Target, an ABM domain-containing protein: MPKIILEGHIVVAGGDLPAVTSALPTHIQLTRQEAGCLCFEVTQNPNAENIFFVYEEFIDRAAFEKHQRRLRSSDWGRATANVQRHYQVREVH

Starting binder, a 115-residue nanobody: QLQLVESGGGLVQAGGSMRLSCAASRNIYPLTVGWHRQAPGKQRELVAKIIMSYTFYADSVKGRFTISRDNTKNTVYLQMNSLKVEDTAVYYCAAKSGMESKTYWGQGTQVTVSS

A model of the two together, with the target as the first chain:
Amino acid sequence: MPKIILEGHIVVAGGDLPAVTSALPTHIQLTRQEAGCLCFEVTQNPNAENIFFVYEEFIDRAAFEKHQRRLRSSDWGRATANVQRHYQVREVH
Amino acid sequence: QLQLVESGGGLVQAGGSMRLSCAASRNIYPLTVGWHRQAPGKQRELVAKIIMSYTFYADSVKGRFTISRDNTKNTVYLQMNSLKVEDTAVYYCAAKSGMESKTYWGQGTQVTVSS
Repeated sequence: MPKIILEGHIVVAGGDLPAVTSALPTHIQLTRQEAGCLCFEVTQNPNAENIFFVYEEFIDRAAFEKHQRRLRSSDWGRATANVQRHYQVREVH
Repeated sequence: QLQLVESGGGLVQAGGSMRLSCAASRNIYPLTVGWHRQAPGKQRELVAKIIMSYTFYADSVKGRFTISRDNTKNTVYLQMNSLKVEDTAVYYCAAKSGMESKTYWGQGTQVTVSS
């Protein structure tokens, strides 16, 4: 089963930034605890506080989809409902 | 565990160029990787960093230094042009991993710019 990699960035509207920033630490903690999570890095752009770089690596598509289901009902999912997403998802054997 | 090894330092005349390399023991593409420097009697300061394909520079080096990477070699580079005596320092490579809540440092490489 191929690994799944997601990478890119999100753009957060100024009004949403406090909620996104507040929810991020818990989102990172919970994601890294998921059994199929191999790597999860979210880094705020030091020159543009509303931009967050995202890199995710999961052992397979099932793990990636389980992660997606969890985040939809999380504080993170609610805080990021309106962000612009600029990322790609790819499979790596 | 992540090991970082710097190389490429040495003696260079002002106005010259030098390229530093930071070789990593494993894939560092997702990590925040940066070059820091420490001159005698000064605090260590950030010079440049790279996060995936995004680059950032200290104001004192913008336009003169370029950070880049070769992911097939797990290596990050610092190209230093138009070197000044004040660039003299020990240059350290650092990588920050949120998965391990830890910053990894190399041993440093001396860069000496003579007038």

The site lay across target strands bearing Glu7, His9, Cys39 to Thr43 and Phe53 to Tyr55, bordered by a helix (Ile28, Arg32) and a loop (Asn45 to Asn47). The binder's CDR1 sat against Glu7, Cys39 and Tyr55, its CDR2 gathered around Phe53, and its CDR3 backbone hydrogen-bonded to Arg32 and Glu41. Numbering is sequential along each chain, without an antibody scheme. All structures and binding effects were computed rather than measured.

The first trial, Tyr54 to Met in CDR2, was predicted to impair binding. Tyrosine had packed against target Phe53 and hydrogen-bonded to His9. Methionine kept only the packing, suggesting that the polar contact contributed.

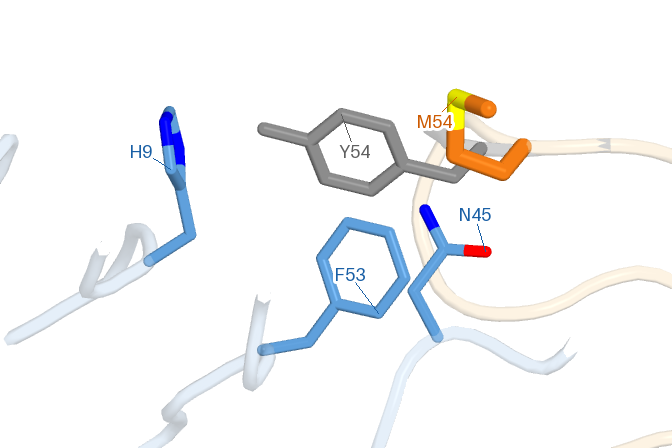
Binder Tyr54 (gray) to Met (orange), with target His9, Asn45 and Phe53 in blue. Each close-up shows one of several predicted models, with close polar atoms joined by dashes; some don't hold up in repeat predictions, and the text doesn't count them.

Combining Ile51 to Leu, Tyr54 to Val and Phe56 to Ser gave a predicted loss. All three original residues had touched target Phe53, with Phe56 also reaching Asn45 and Pro46. The mutant could not be placed reliably. Removing two aromatic rings may have thinned this hydrophobic cluster, but the individual effects were unresolved.

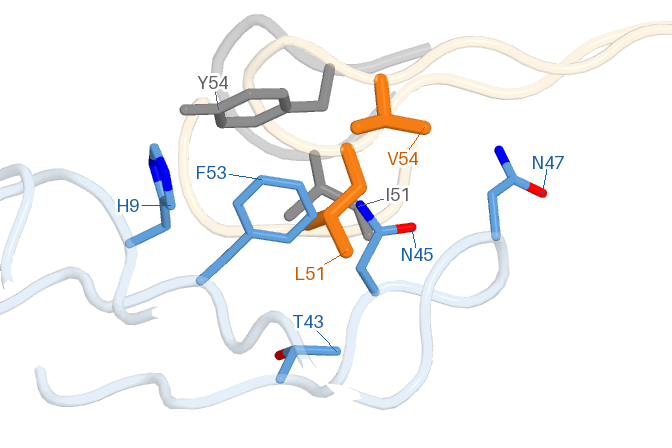
Tyr54 to Val and Ile51 to Leu, near target His9, Thr43 and Phe53.

Leu31 to Val in CDR1 left predicted binding about the same and was not kept. Leucine had only grazed target Glu41 and valine made no consistent contact, as would fit a peripheral position.

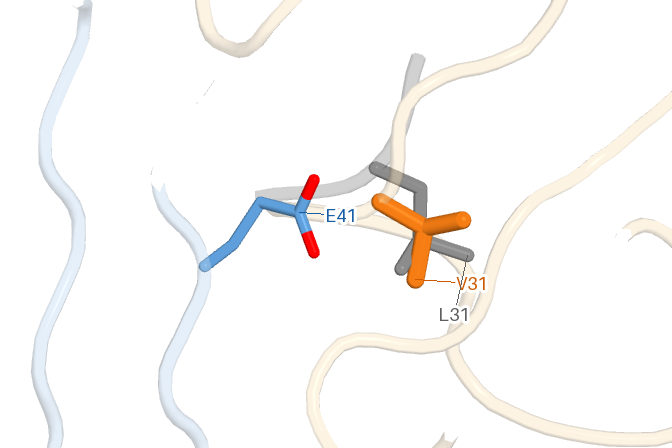
Leu31 to Val, beside target Glu41.

Together, Tyr29 to Arg, Thr32 to Tyr and Tyr54 to Phe were predicted to destabilize the complex severely. The original tyrosines had hydrogen-bonded to target Glu7 and His9, respectively, while the threonine lightly touched Thr43. With the new binding geometry uncertain, the loss could not be traced to any one mutation.

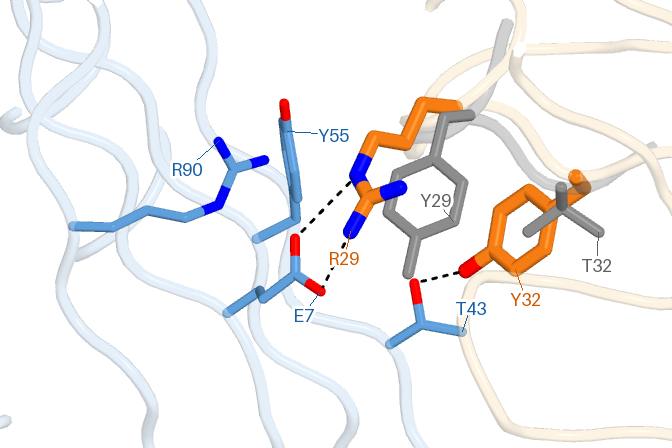
Tyr29 to Arg and Thr32 to Tyr, with target Glu7, Thr43, Tyr55 and Arg90.

Tyr29 to Arg, this time with Lys96 to Phe and Ser101 to Asn, was predicted to be roughly neutral, and the starting sequence remained the working design. Arginine still lay against target Tyr55 and replaced the hydrogen bond to Glu7 with a salt bridge, whose benefit may have been offset by repulsion from nearby target Arg90. Binder positions 96 and 101 had no persistent target contact before or after.

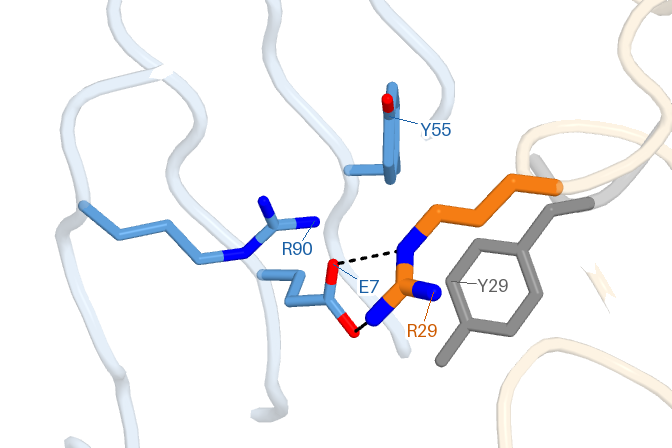
Tyr29 to Arg, among target Glu7, Tyr55 and Arg90.

Met52 to Thr produced a large predicted loss. Methionine had stretched across target Phe53, Val54 and Tyr55. A short, polar, β-branched side chain probably covered this surface poorly, although there was no dependable model of the mutant complex to confirm it.

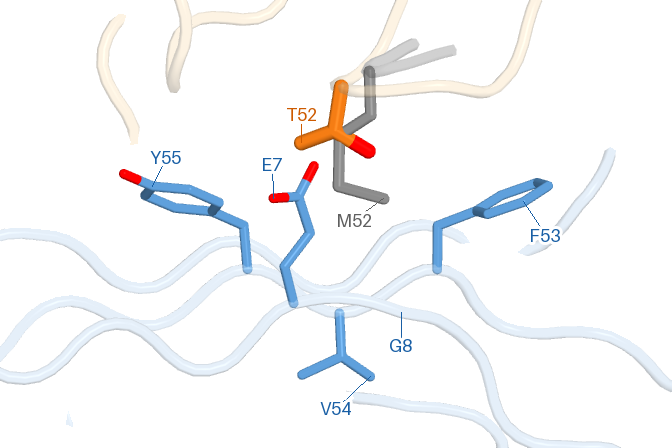
Met52 to Thr, facing target Phe53, Val54 and Tyr55.

Ser97 to Arg in CDR3 was predicted to improve binding and entered the working design. Whereas serine had scarcely reached target Glu41, arginine packed against it and formed a salt bridge, apparently outweighing the like charge of target Arg32 close by. Elsewhere, binder Pro30 gained contact with Glu41 and binder Met99 with Thr43 and Gln44, while binder Phe56 lost contact with Pro46.

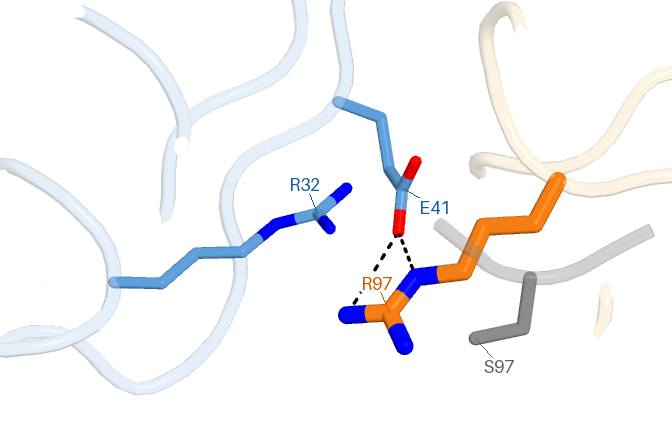
Ser97 to Arg, with target Arg32 and Glu41.

On this background, Thr32 to Gln made little predicted difference and was not retained. Glutamine turned a marginal contact with target Thr43 into packing, and binder Phe56 regained Pro46, but neither brought an evident benefit.

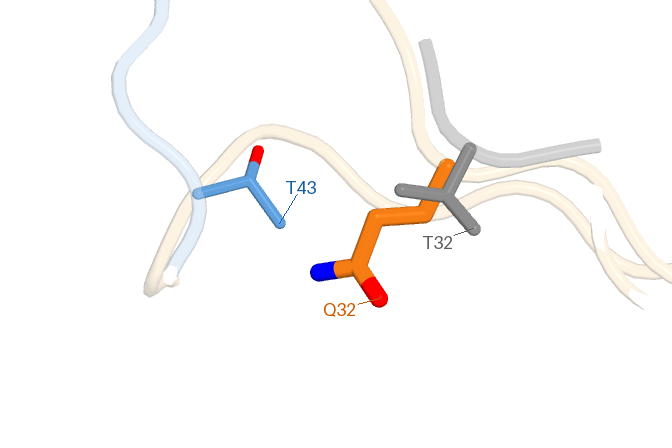
Thr32 to Gln, next to target Thr43.

Thr32 to His was predicted to impair binding sharply. Histidine went beyond threonine's light touch, hydrogen-bonding to target Thr43 and packing against it and Phe53. However, binder Met99 moved from target Thr43 and Gln44 to Ile28, and binder Glu100 lost a salt bridge to target Arg32. A rigid ring here may have disturbed CDR3 where flexible glutamine did not, an idea compatible with the earlier loss involving Tyr32.

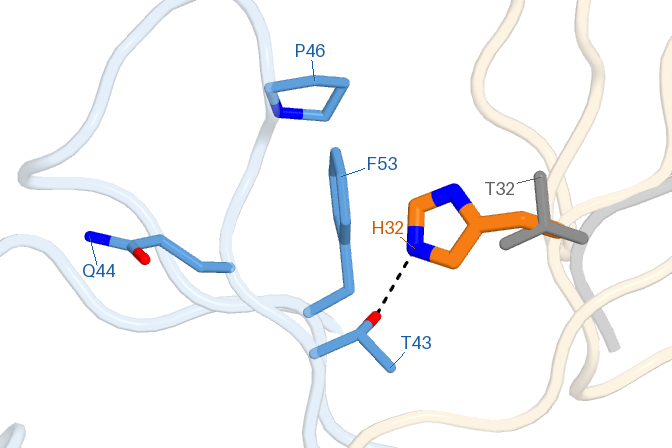
Thr32 to His, with target Thr43, Gln44, Pro46 and Phe53.

Tested alone, Tyr54 to Phe gave a predicted loss. The ring stayed against target Phe53 but no longer packed against or hydrogen-bonded to His9. As with methionine, this pointed to a useful role for the hydroxyl in this background.

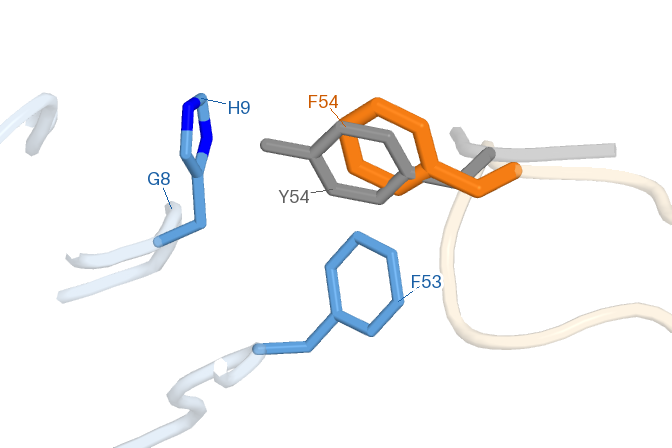
Tyr54 to Phe, near target His9 and Phe53.

Arg97 to Tyr was predicted to destabilize the complex. Tyrosine preserved the packing against target Glu41 but could not form the salt bridge, implying that arginine's advantage depended on charge more than bulk.

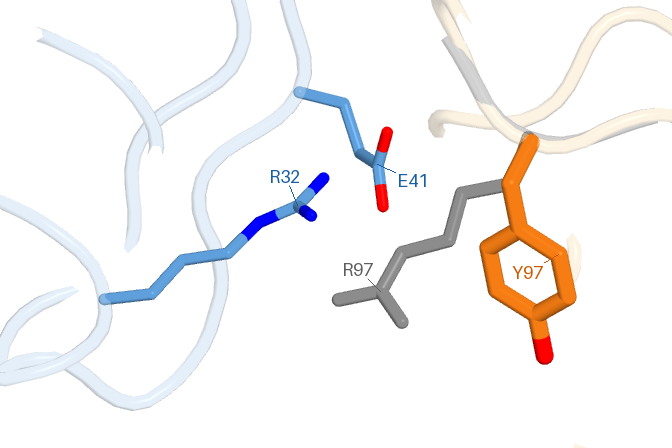
Arg97 to Tyr, beside target Arg32 and Glu41.

Met99 to Gly caused a large predicted loss. Methionine had rested on target Thr43 and Gln44, whereas glycine only brushed Ile28. Binder Arg97 also stopped packing against Glu41. A backbone hydrogen bond gained between binder Gly98 and target Arg32 did not compensate, perhaps because consecutive glycines left the loop flexible as well as poorly packed.

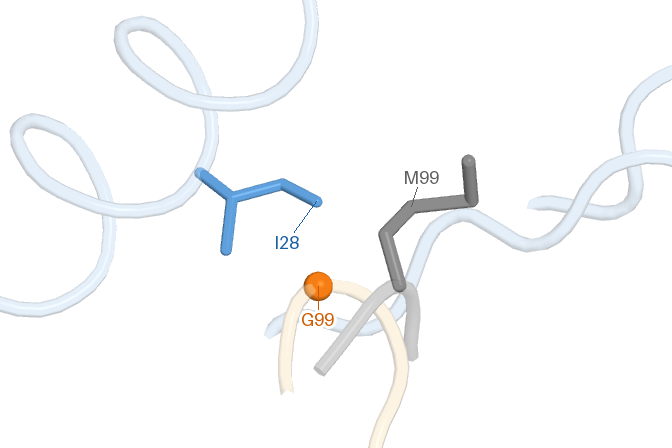
Met99 to Gly near target Ile28, with the old binder laid onto the new pose.

The next trial combined Met52 to Leu, Gly98 to Ser and Met99 to Gly, for a large predicted gain, and all three joined the working design. Gly98 had only skimmed target Glu41 to Thr43. Serine hydrogen-bonded to target Arg32 and Glu41 through both its backbone and its side chain, bonded to the Val42 backbone, and packed against Glu41 and Val42. Leu52 kept only the Tyr55 contact of its predecessor, and Gly99 again gave up methionine's packing.

Elsewhere, binder Ile51 and Phe56 gained contact with target Pro46, and binder Arg97 shifted its packing from Glu41 to Arg32 while keeping its salt bridge. Binder Pro30 lost contact with Glu41, and Tyr54 its hydrogen bond to His9. The effect of Gly99 evidently depended on the accompanying mutations, but this trial alone could not apportion the gain.

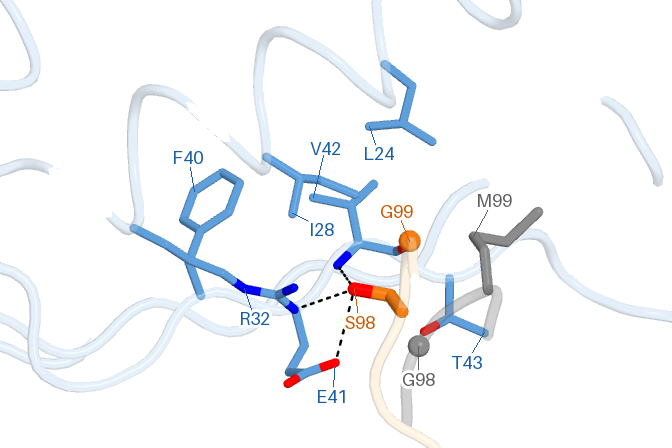
Gly98 to Ser and Met99 to Gly, with target Ile28, Arg32, Glu41 and Val42.

Reverting Ser98 to Gly was predicted to destabilize the complex greatly. The backbone hydrogen bonds to target Arg32 and Glu41 survived, but the side-chain bonds and the packing against Glu41 and Val42 disappeared. This isolated the serine as a major contributor in this background, probably because its small hydroxyl-bearing side chain fitted a polar niche between helix and strand.

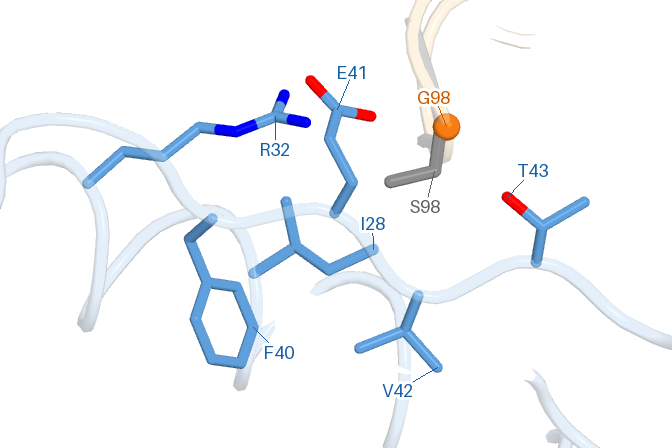
Ser98 to Gly, among target Arg32, Glu41 and Val42.

Leu52 to Met, Gly99 to Met and Lys102 to Glu together resulted in a predicted loss. Met52 added target Phe53 to its Tyr55 contact, and Met99 reached Leu24, Pro25 and Ile28, while binder Ile51 lost Pro46. Neither residue at position 102 engaged the target steadily. These contacts did not clearly explain the loss.

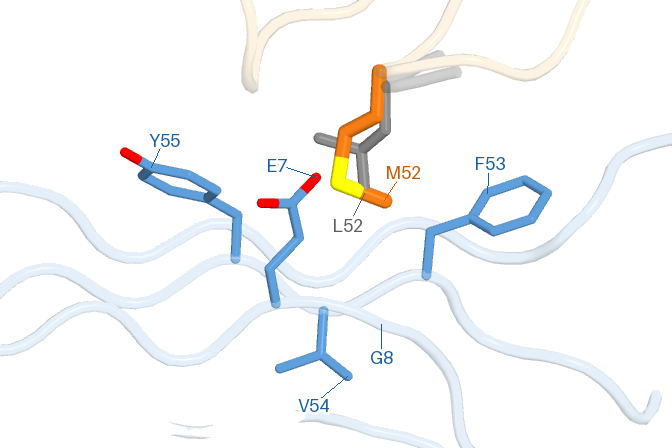
Leu52 to Met, facing target Phe53, Val54 and Tyr55.

Tyr29 to Phe was predicted to impair binding. Phenylalanine remained against target Tyr55 but lost both the hydrogen bond and the packing with Glu7. That carboxylate appeared to favor a polar partner, consistent with the neutral trial in which Arg29 supplied one.

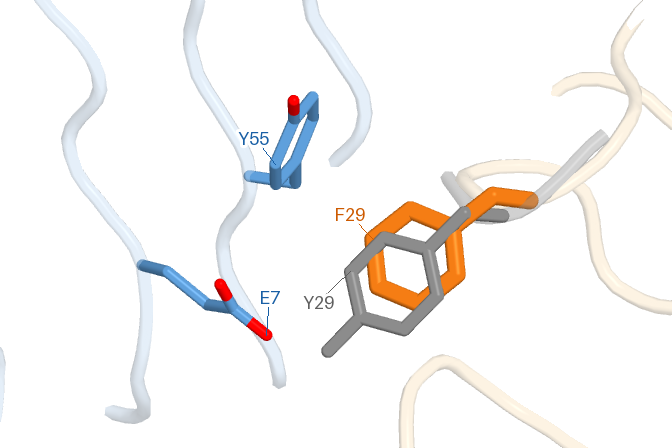
Tyr29 to Phe, with target Glu7 and Tyr55.

The best design overall carried Met52 to Leu, Ser97 to Arg, Gly98 to Ser and Met99 to Gly. Its interface was modelled with confidence and showed a large predicted gain over the start.

Final binder: QLQLVESGGGLVQAGGSMRLSCAASRNIYPLTVGWHRQAPGKQRELVAKIILSYTFYADSVKGRFTISRDNTKNTVYLQMNSLKVEDTAVYYCAAKRSGESKTYWGQGTQVTVSS

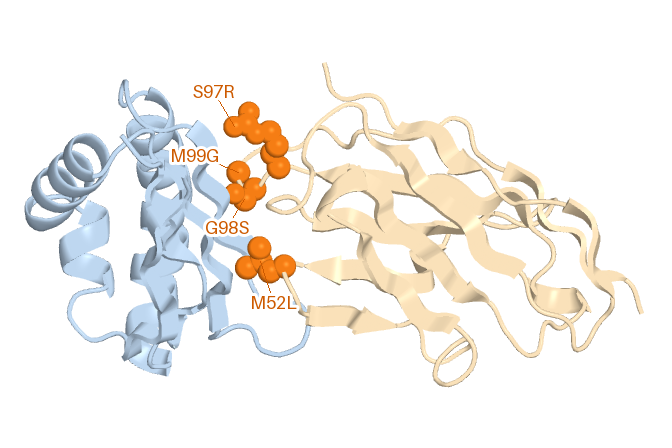
The final complex, with the target pale blue, the binder pale orange and the mutated side chains as orange spheres.

Against this target, the predictions favored a polar CDR3 anchor: a positive side chain at 97 for target Glu41, and serine at 98 to bond with Arg32, Glu41 and Val42, accompanied by a salt bridge from Glu100 to Arg32. In CDR1 they favored a residue at 29, such as tyrosine, that could donate a hydrogen bond to target Glu7 while covering Tyr55 alongside binder Pro30. In CDR2 they favored hydrophobic cover of target Phe53, Tyr55 and the Pro46 loop, supplied by Ile51, leucine or methionine at 52, Tyr54 and Phe56. They disfavored threonine at 52, histidine and possibly other rings at binder position 32, removal of the hydroxyl at 29 or 98 (or at 54 where it reached His9), and glycine at both 98 and 99.